Student: The starting design is a 94-residue minibinder against an Rha family transcriptional regulator from Oscillospiraceae.

Target: MYELKLTEHRGQIVADSRDVARAIGKEHRNLMRSISTYYKHLSQLKIERAKFFIPATYIDDQGKERPCYYLTHMGCDMVANKMTGERGTLFTAAYVTRFHEMEAELTKRRELRAEGKPQRRSLTDMIRDNPEANRWDYKLYTDLAYKAAFGKTAAQIRKERAPGSKRHAVDLLTADELTAYQKQENAVASLYAVGVDYEAMKAVLLTERTK

Starting design: DAEVDWSDVNEVGSSILVILEFRGRNYYAIVRPNGDVILYDDNYDDFDYPEDDLDDFDEDEFVYELPGVPPRDIRRVVRIVVRIVREYRRRRRQ

Modelled complex:
Amino acid sequence: MYELKLTEHRGQIVADSRDVARAIGKEHRNLMRSISTYYKHLSQLKIERAKFFIPATYIDDQGKERPCYYLTHMGCDMVANKMTGERGTLFTAAYVTRFHEMEAELTKRRELRAEGKPQRRSLTDMIRDNPEANRWDYKLYTDLAYKAAFGKTAAQIRKERAPGSKRHAVDLLTADELTAYQKQENAVASLYAVGVDYEAMKAVLLTERTK
Amino acid sequence: DAEVDWSDVNEVGSSILVILEFRGRNYYAIVRPNGDVILYDDNYDDFDYPEDDLDDFDEDEFVYELPGVPPRDIRRVVRIVVRIVREYRRRRRQ
Repeated sequence: MYELKLTEHRGQIVADSRDVARAIGKEHRNLMRSISTYYKHLSQLKIERAKFFIPATYIDDQGKERPCYYLTHMGCDMVANKMTGERGTLFTAAYVTRFHEMEAELTKRRELRAEGKPQRRSLTDMIRDNPEANRWDYKLYTDLAYKAAFGKTAAQIRKERAPGSKRHAVDLLTADELTAYQKQENAVASLYAVGVDYEAMKAVLLTERTK
Repeated sequence: DAEVDWSDVNEVGSSILVILEFRGRNYYAIVRPNGDVILYDDNYDDFDYPEDDLDDFDEDEFVYELPGVPPRDIRRVVRIVVRIVREYRRRRRQ
């Protein structure tokens, strides 16, 4: 009996349509046609389609990006409901068992994560502790957070809001602005902690602002 | 567009996946980060359409690249997809 491979996608347990097609003995393109029909009908009935099928892509053996779906538990139920005979029974037994196992594992993992919350280090601390950091890195990464939040550097904010003042830019922000800044600083810190270089980080954080 | 009965836009990694119906046929269009468009029809056949060729495509100068799909339909679908994605990105930035 073919074991159905399940993965986690944004906190939800899903089966890749390629794996489902293999498990039910169907060519992937034929399964894609069936799911495309279900997906369109769910939209026409104004049913939340992501409860069943999540549009996705994969990279094939030749490096080409191709469409697929991630099927939720309900998506697998819908596909199985259209099947008859031994093949439908075997597929249903396979995915029900696997979803049950993975849901239990996901719950256990969430409990462990809540107990062992990752220790958060400030961006400043990480730069200070990095032997490869240069003297401009504090300004560089801090300004990236300001640009991601406001489209302006710290110096530009000071010049606009308090010219000639010795006040820090963060002291010139409203409460809502400070919240927005802190969100971006946390993103920069997270990317820095995993070793993303400045140019890659800039591309991720500033691309939506510059388009 | 008046010729599209239904469409849906999905962010998938760095790409945008557009699912649409045009003249009774369903398409998947993947818009790559570099702007290239990969188009698939109901039979999961594909056509690559580089972004920089969109304005220079001559309908009379032709090679059929999706079996059973007129080249004019391919060009129109790609142009519609590009417009949909550009509008989607504009709304996301605002």

How does it sit?

Tutor: All structures and binding effects here are computed predictions, not measurements. The binder lays its strands across target helices and strands. Binder V12, L17 and I19 cover the target stretch from P55 to T57, while binder Y28, I30 and Y40 gather around target E65, R66 and P67, with Y28 also reaching M32 and Y69. Binder W6 lies against target Y39 and S43. Salt bridges join binder D8, E21 and R32 to target R49, K40 and E65, respectively.

Each mutant carries substitutions in the binder and is compared with the reference, the best design so far.

Student: What does L17→M/R92→N do?

Tutor: It is predicted to be very damaging. Binder L17, in the second strand, rests against target P55, while helical R92 has no stable partner on the target. The mutant has no reliable docked arrangement. Flexible methionine may fit the proline less well than branched leucine, but the two substitutions cannot be separated.

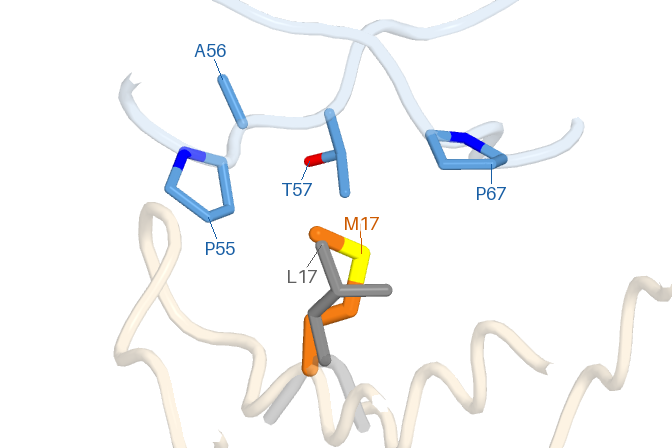
L17→M is shown near target P55, A56, T57 and P67, with the old side chain gray, the new one orange and target residues blue. Only one of the repeated predictions is pictured each time, with dashes for its possible hydrogen bonds; the text goes by what most predictions agree on, which may be fewer bonds.

Student: And Y40→N?

Tutor: Predicted binding is reduced. In the fourth strand, binder Y40 hydrogen-bonds to the backbone of target E65 and lies against R66 and P67. Asparagine keeps only the P67 contact, probably because it lacks the ring's reach and surface. New contacts from the binder's first strand to target Y39 and K40 do not compensate.

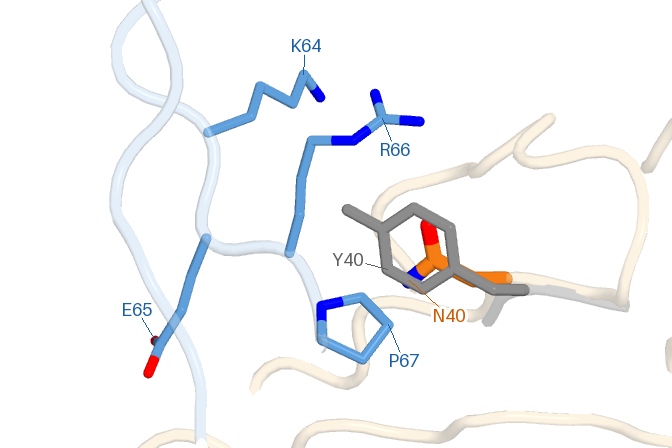
Y40→N is shown with target K64, E65, R66 and P67.

Student: How about E21→Q/Y28→F?

Tutor: The pair is predicted to be tolerated, with little change, and the reference stays. Binder Q21 replaces the salt bridge to target K40 with a hydrogen bond and close contact. In the third strand, F28 loses the hydrogen bond to target Y69 but still touches M32, P67 and Y69. Binder I19 also reaches that tyrosine now. Neither the charge nor the hydroxyl seems essential here.

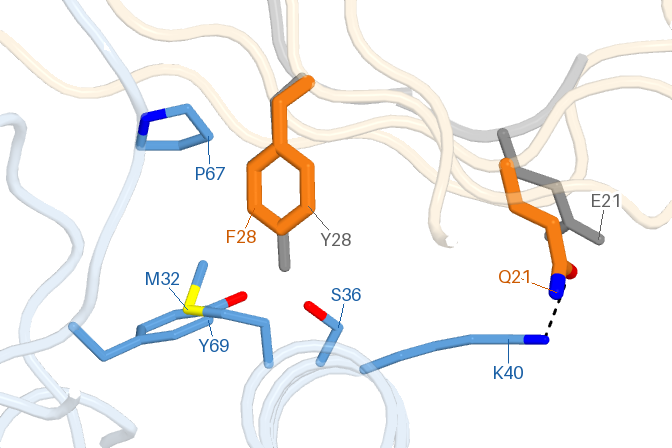
E21→Q/Y28→F is shown with target M32, S36, K40, P67 and Y69.

Student: What happens with V12→F?

Tutor: It ranks far lower. Binder V12, in the first strand, nestles against target A56 and T57, whereas the phenylalanine mutant cannot be placed with confidence. I infer that this spot has too little room for a bulky ring.

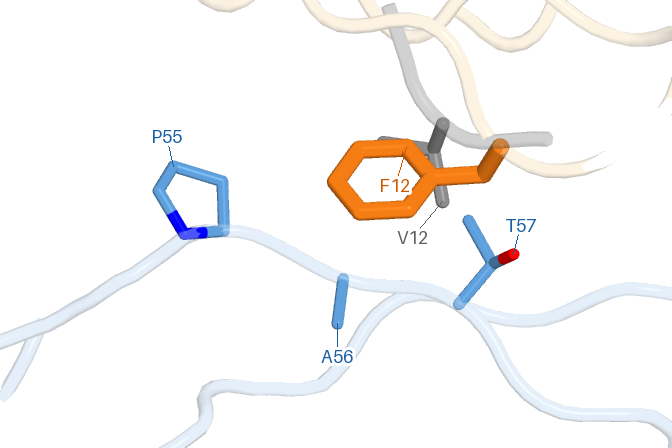
V12→F is shown with target P55, A56 and T57.

Student: And Y28→L/I30→V?

Tutor: This is expected to hurt badly, and no dependable complex emerges. In the reference, binder Y28 meets target M32, P67 and Y69, and its strand neighbor I30 meets T57, E65 and R66. Shrinking both may leave the middle of the interface underfilled, though either alone could be responsible.

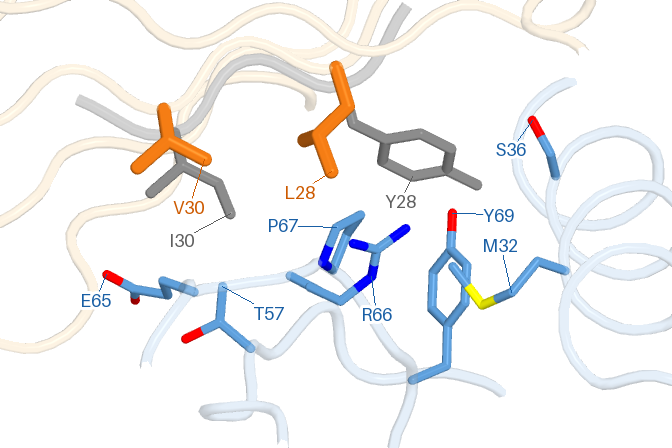
Y28→L/I30→V is overlaid on the earlier design's pose, with target M32, S36, T57, E65, R66, P67 and Y69.

Student: What about N10→D/Y40→F?

Tutor: The mutant is far inferior by the score, and its placement is uncertain. Binder N10 sits against target P55, so aspartate would put a charge beside a nonpolar ring. Phenylalanine at binder position 40 lacks the hydroxyl that presumably bonds to the backbone of target E65. Both are plausible costs, but neither is isolated.

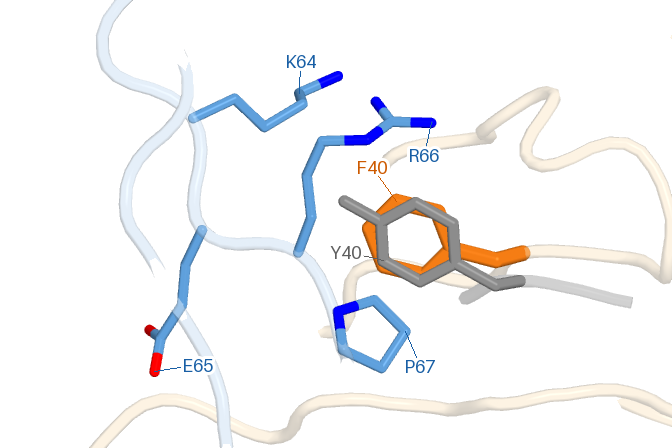
Y40→F is shown with target K64, E65, R66 and P67.

Student: How does D45→N fare?

Tutor: Predicted binding is improved, and this mutant becomes the reference. Neither aspartate nor asparagine at this loop position holds a steady contact with the target, and the backbone hydrogen bond between binder D42 and target R33 disappears. The contacts do not explain the gain. Removing a charge from a very acidic loop might affect its shape.

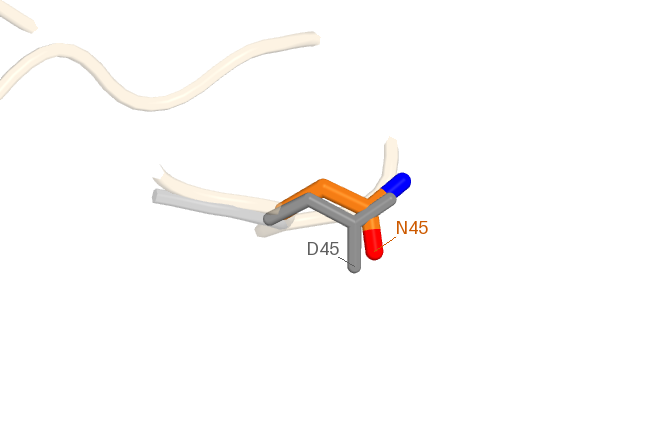
D45→N is shown with no target residue near enough to draw.

Student: With that carried forward, what does N10→S/I19→T do?

Tutor: Predicted binding is greatly reduced. Binder S10 still touches target P55, but T19 loses the contacts isoleucine makes with Y39 and P55. Binder Y28 also parts from target Y69. The smaller, more polar threonine is the likelier cause, since it leaves a hydrophobic patch uncovered, although both substitutions may contribute.

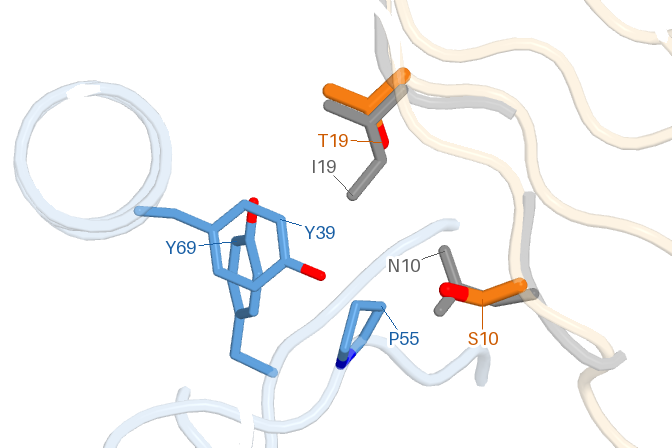
N10→S/I19→T is shown with target Y39, P55 and Y69.

Student: And V12→L/I19→F?

Tutor: It ranks much lower, with no trustworthy docking. In the reference, binder V12 fits against target A56 and T57, and I19 against Y39 and P55. Both replacements are larger, so crowding is plausible, but I cannot assign it to one position.

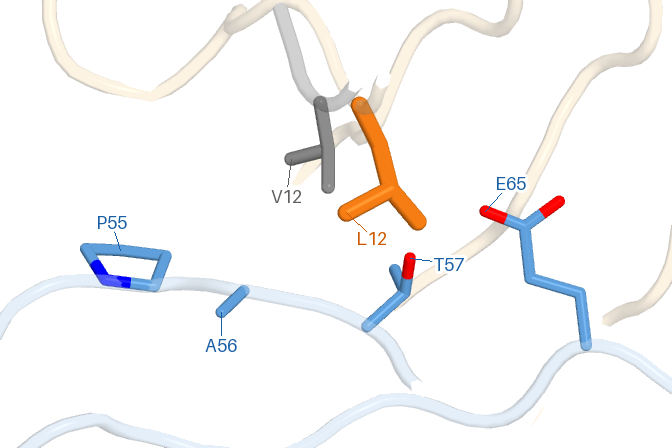
V12→L is overlaid on the earlier design's pose, with target P55, A56, T57 and E65.

Student: What is the result of Y28→Q?

Tutor: It is predicted to be severely damaging. Glutamine retains contact with target P67 but loses M32 and Y69, and binder Y44 touching M32 does not make up for that. Since phenylalanine is tolerated in the earlier pair, the broad aromatic surface probably matters more than hydrogen bonding.

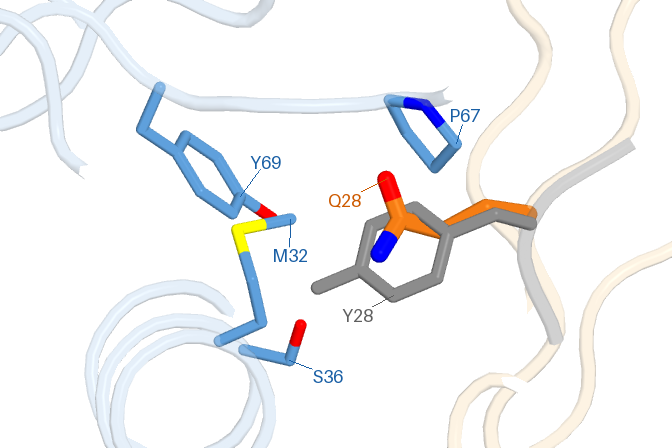
Y28→Q is shown with target M32, S36, P67 and Y69.

Student: What about N26→W/Y44→D?

Tutor: The pair is predicted to be advantageous and becomes the reference. In the third strand, binder N26 only grazes target S36 and K40, whereas tryptophan spreads across R33, S36, T37 and K40. In the loop, Y44 leans on target R66 at this stage, and its replacement D44 lies against R29.

The indole covering a helix face is an appealing explanation, but an acid beside arginine may help too. The gain comes even though binder Y28 loses target Y69 and binder W6 loses its hydrogen bond to target S43.

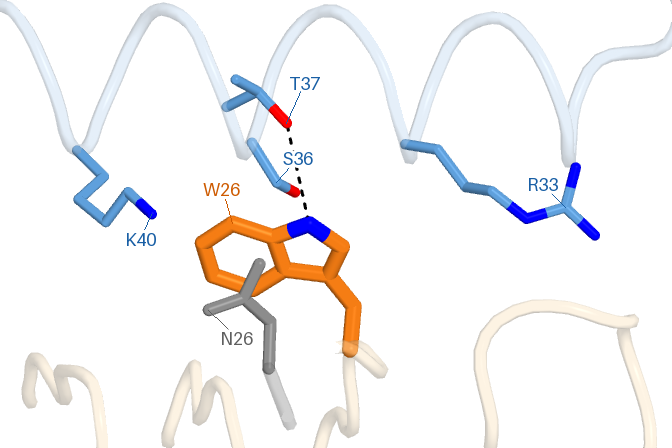
N26→W is shown with target R33, S36, T37 and K40.

Student: How does V12→I/D42→Q compare?

Tutor: Predicted binding falls steeply, and the complex is no longer well defined. Binder D42 now has a salt bridge, a backbone hydrogen bond and close contact with target R33, and glutamine cannot supply the charge. Isoleucine adds bulk where binder V12 meets target A56 and T57. That fits a tight space at position 12, without proving it is the cause.

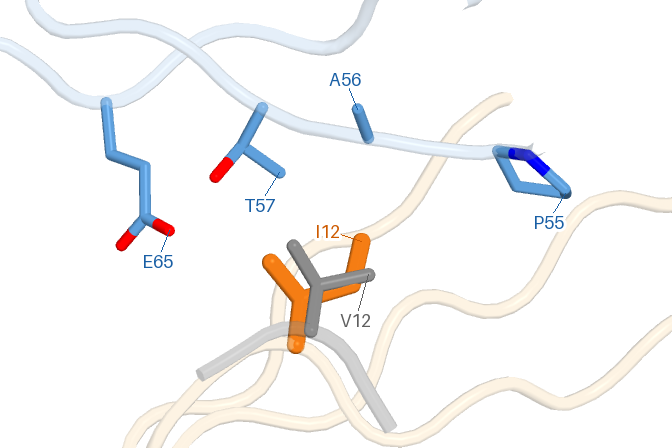
V12→I is overlaid on the earlier design's pose, with target P55, A56, T57 and E65.

Student: And D46→Y/V63→A?

Tutor: This mutant is superior by the score and is carried forward. In the fifth strand, binder D46 forms salt bridges with target K64 and R66. Tyrosine gives these up and lies along K64, while binder D48 takes over a salt bridge to that lysine. The hydrogen bond from binder N43 to target R33 is lost.

Lysine may be well served by a ring against its carbon chain and an acid at its tip. Helical position 63 of the binder has no lasting target contact as valine or alanine, but could contribute indirectly.

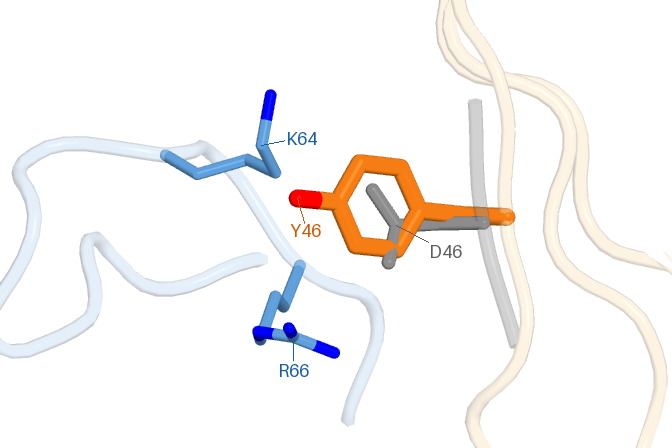
D46→Y is shown with target K64 and R66.

Student: What does Y28→W do?

Tutor: Predicted binding is essentially unchanged, so tyrosine stays. In this reference, binder Y28 hydrogen-bonds to target S36 and the M32 backbone. Tryptophan loses those bonds but keeps contact with M32 and P67, and binder D42 loses its salt bridge to target R33. Again, an aromatic ring seems to be what counts.

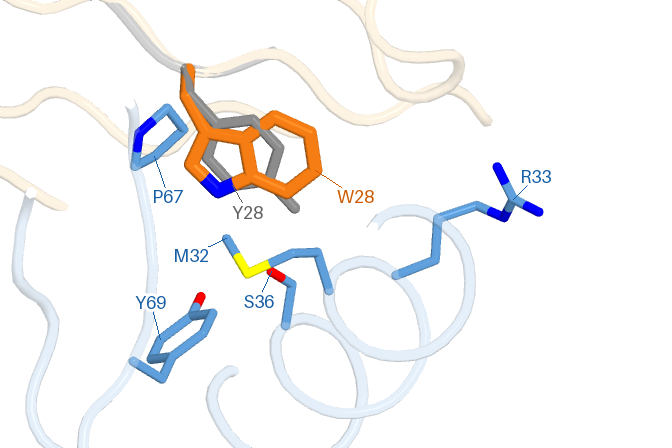
Y28→W is shown with target M32, R33, S36, P67 and Y69.

Student: And D42→E?

Tutor: It ranks about level and is not adopted. Aspartate's hydrogen bond and salt bridge with target R33 give way to glancing contacts with R29 and R33. Those bonds appear dispensable, though glutamate does keep a negative charge near the arginines.

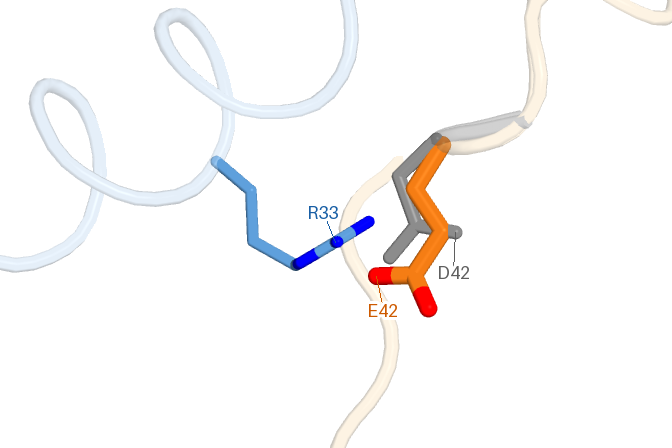
D42→E is shown with target R33.

Student: What about D42→E/N43→D?

Tutor: This is predicted to be tolerated, with no real gain, so the reference stands. Binder E42 rests against target R33 without aspartate's bonds. Binder N43 hydrogen-bonds to target R29, but D43 merely brushes it. Placing another acid near an arginine does not guarantee a salt bridge.

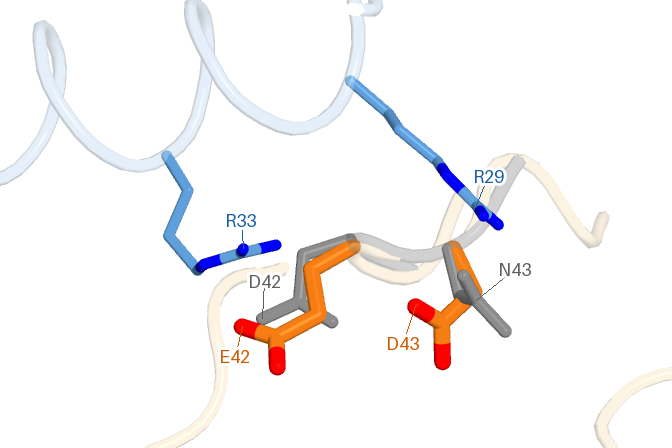
D42→E/N43→D is shown with target R29 and R33.

Student: How does Y40→R/N43→R fare?

Tutor: It is expected to hurt greatly, and no convincing binding mode remains. The substitutions remove the binder tyrosine that meets target E65, R66 and P67, and the asparagine bonded to target R29. They also bring positive charges toward target arginines, so repulsion may add to the loss of the ring.

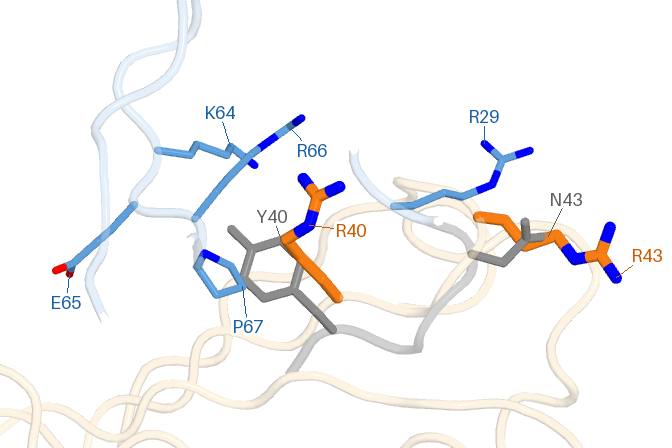
Y40→R/N43→R is shown with target R29, K64, E65, R66 and P67.

Student: And S15→P/L17→K?

Tutor: The mutant ranks far lower and lacks a reliable placement. Binder S15 hydrogen-bonds to target E65, while proline has no donor and may distort the second strand. Lysine puts a charge where binder L17 covers target P55. Either could account for the result.

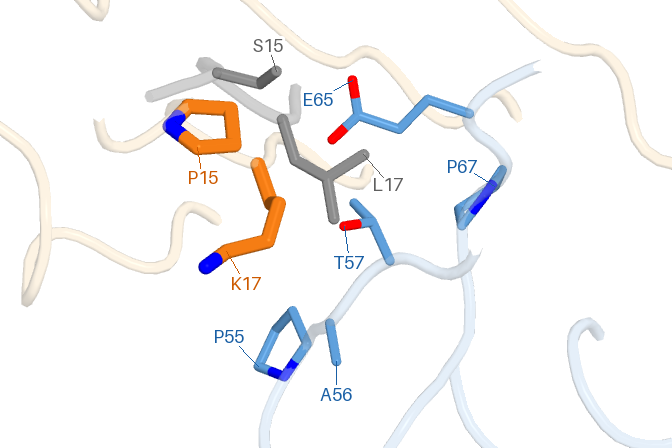
S15→P/L17→K is shown with target P55, A56, T57, E65 and P67.

Student: Which design is best overall?

Tutor: The one carrying N26→W/Y44→D/D45→N/D46→Y/V63→A. It ranks far above the start, and its interface is predicted with confidence.

Final design: DAEVDWSDVNEVGSSILVILEFRGRWYYAIVRPNGDVILYDDNDNYFDYPEDDLDDFDEDEFAYELPGVPPRDIRRVVRIVVRIVREYRRRRRQ

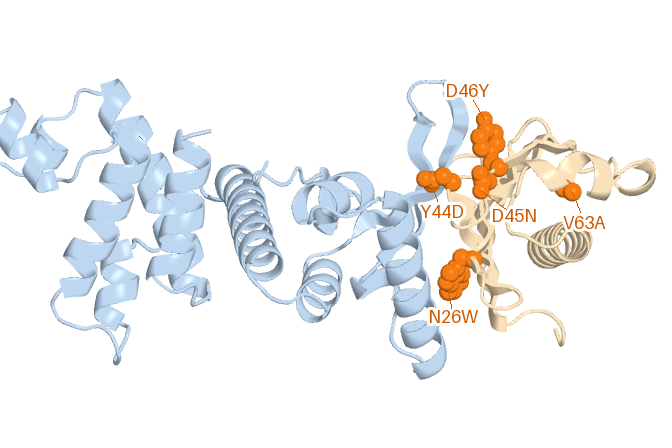
The whole final complex is shown with the target pale blue, the binder pale orange and side chains that differ from the start as orange spheres.

Student: What does this target want from a binder?

Tutor: The predictions favor a closely fitted nonpolar center. That means small V12 against target A56 and T57, L17 and I19 over target P55, and I30 reaching target T57 and E65 through P67. Binder position 28 needs an aromatic ring against target M32 and P67, and position 40 does best as tyrosine, bonded to the target E65 backbone. Of these, only positions 12, 28 and 40 are tested alone.

Around that center, the predictions favor binder W26 on the target helix from R33 to K40, and binder Y46 with D48 at target K64, though both rings arrive with a second substitution. The loop facing target R29 and R33 suits acidic or neutral polar residues, with N45 preferred to aspartate. Binder W6, D8 and R32 keep their contacts with the target, but their importance is untested.

The predictions argue against extra bulk at binder position 12 and loss of the ring at 28 or 40. On the weaker evidence of paired substitutions, also avoid polar residues at 17 or 19, proline at 15, and positive charges facing the target's arginines.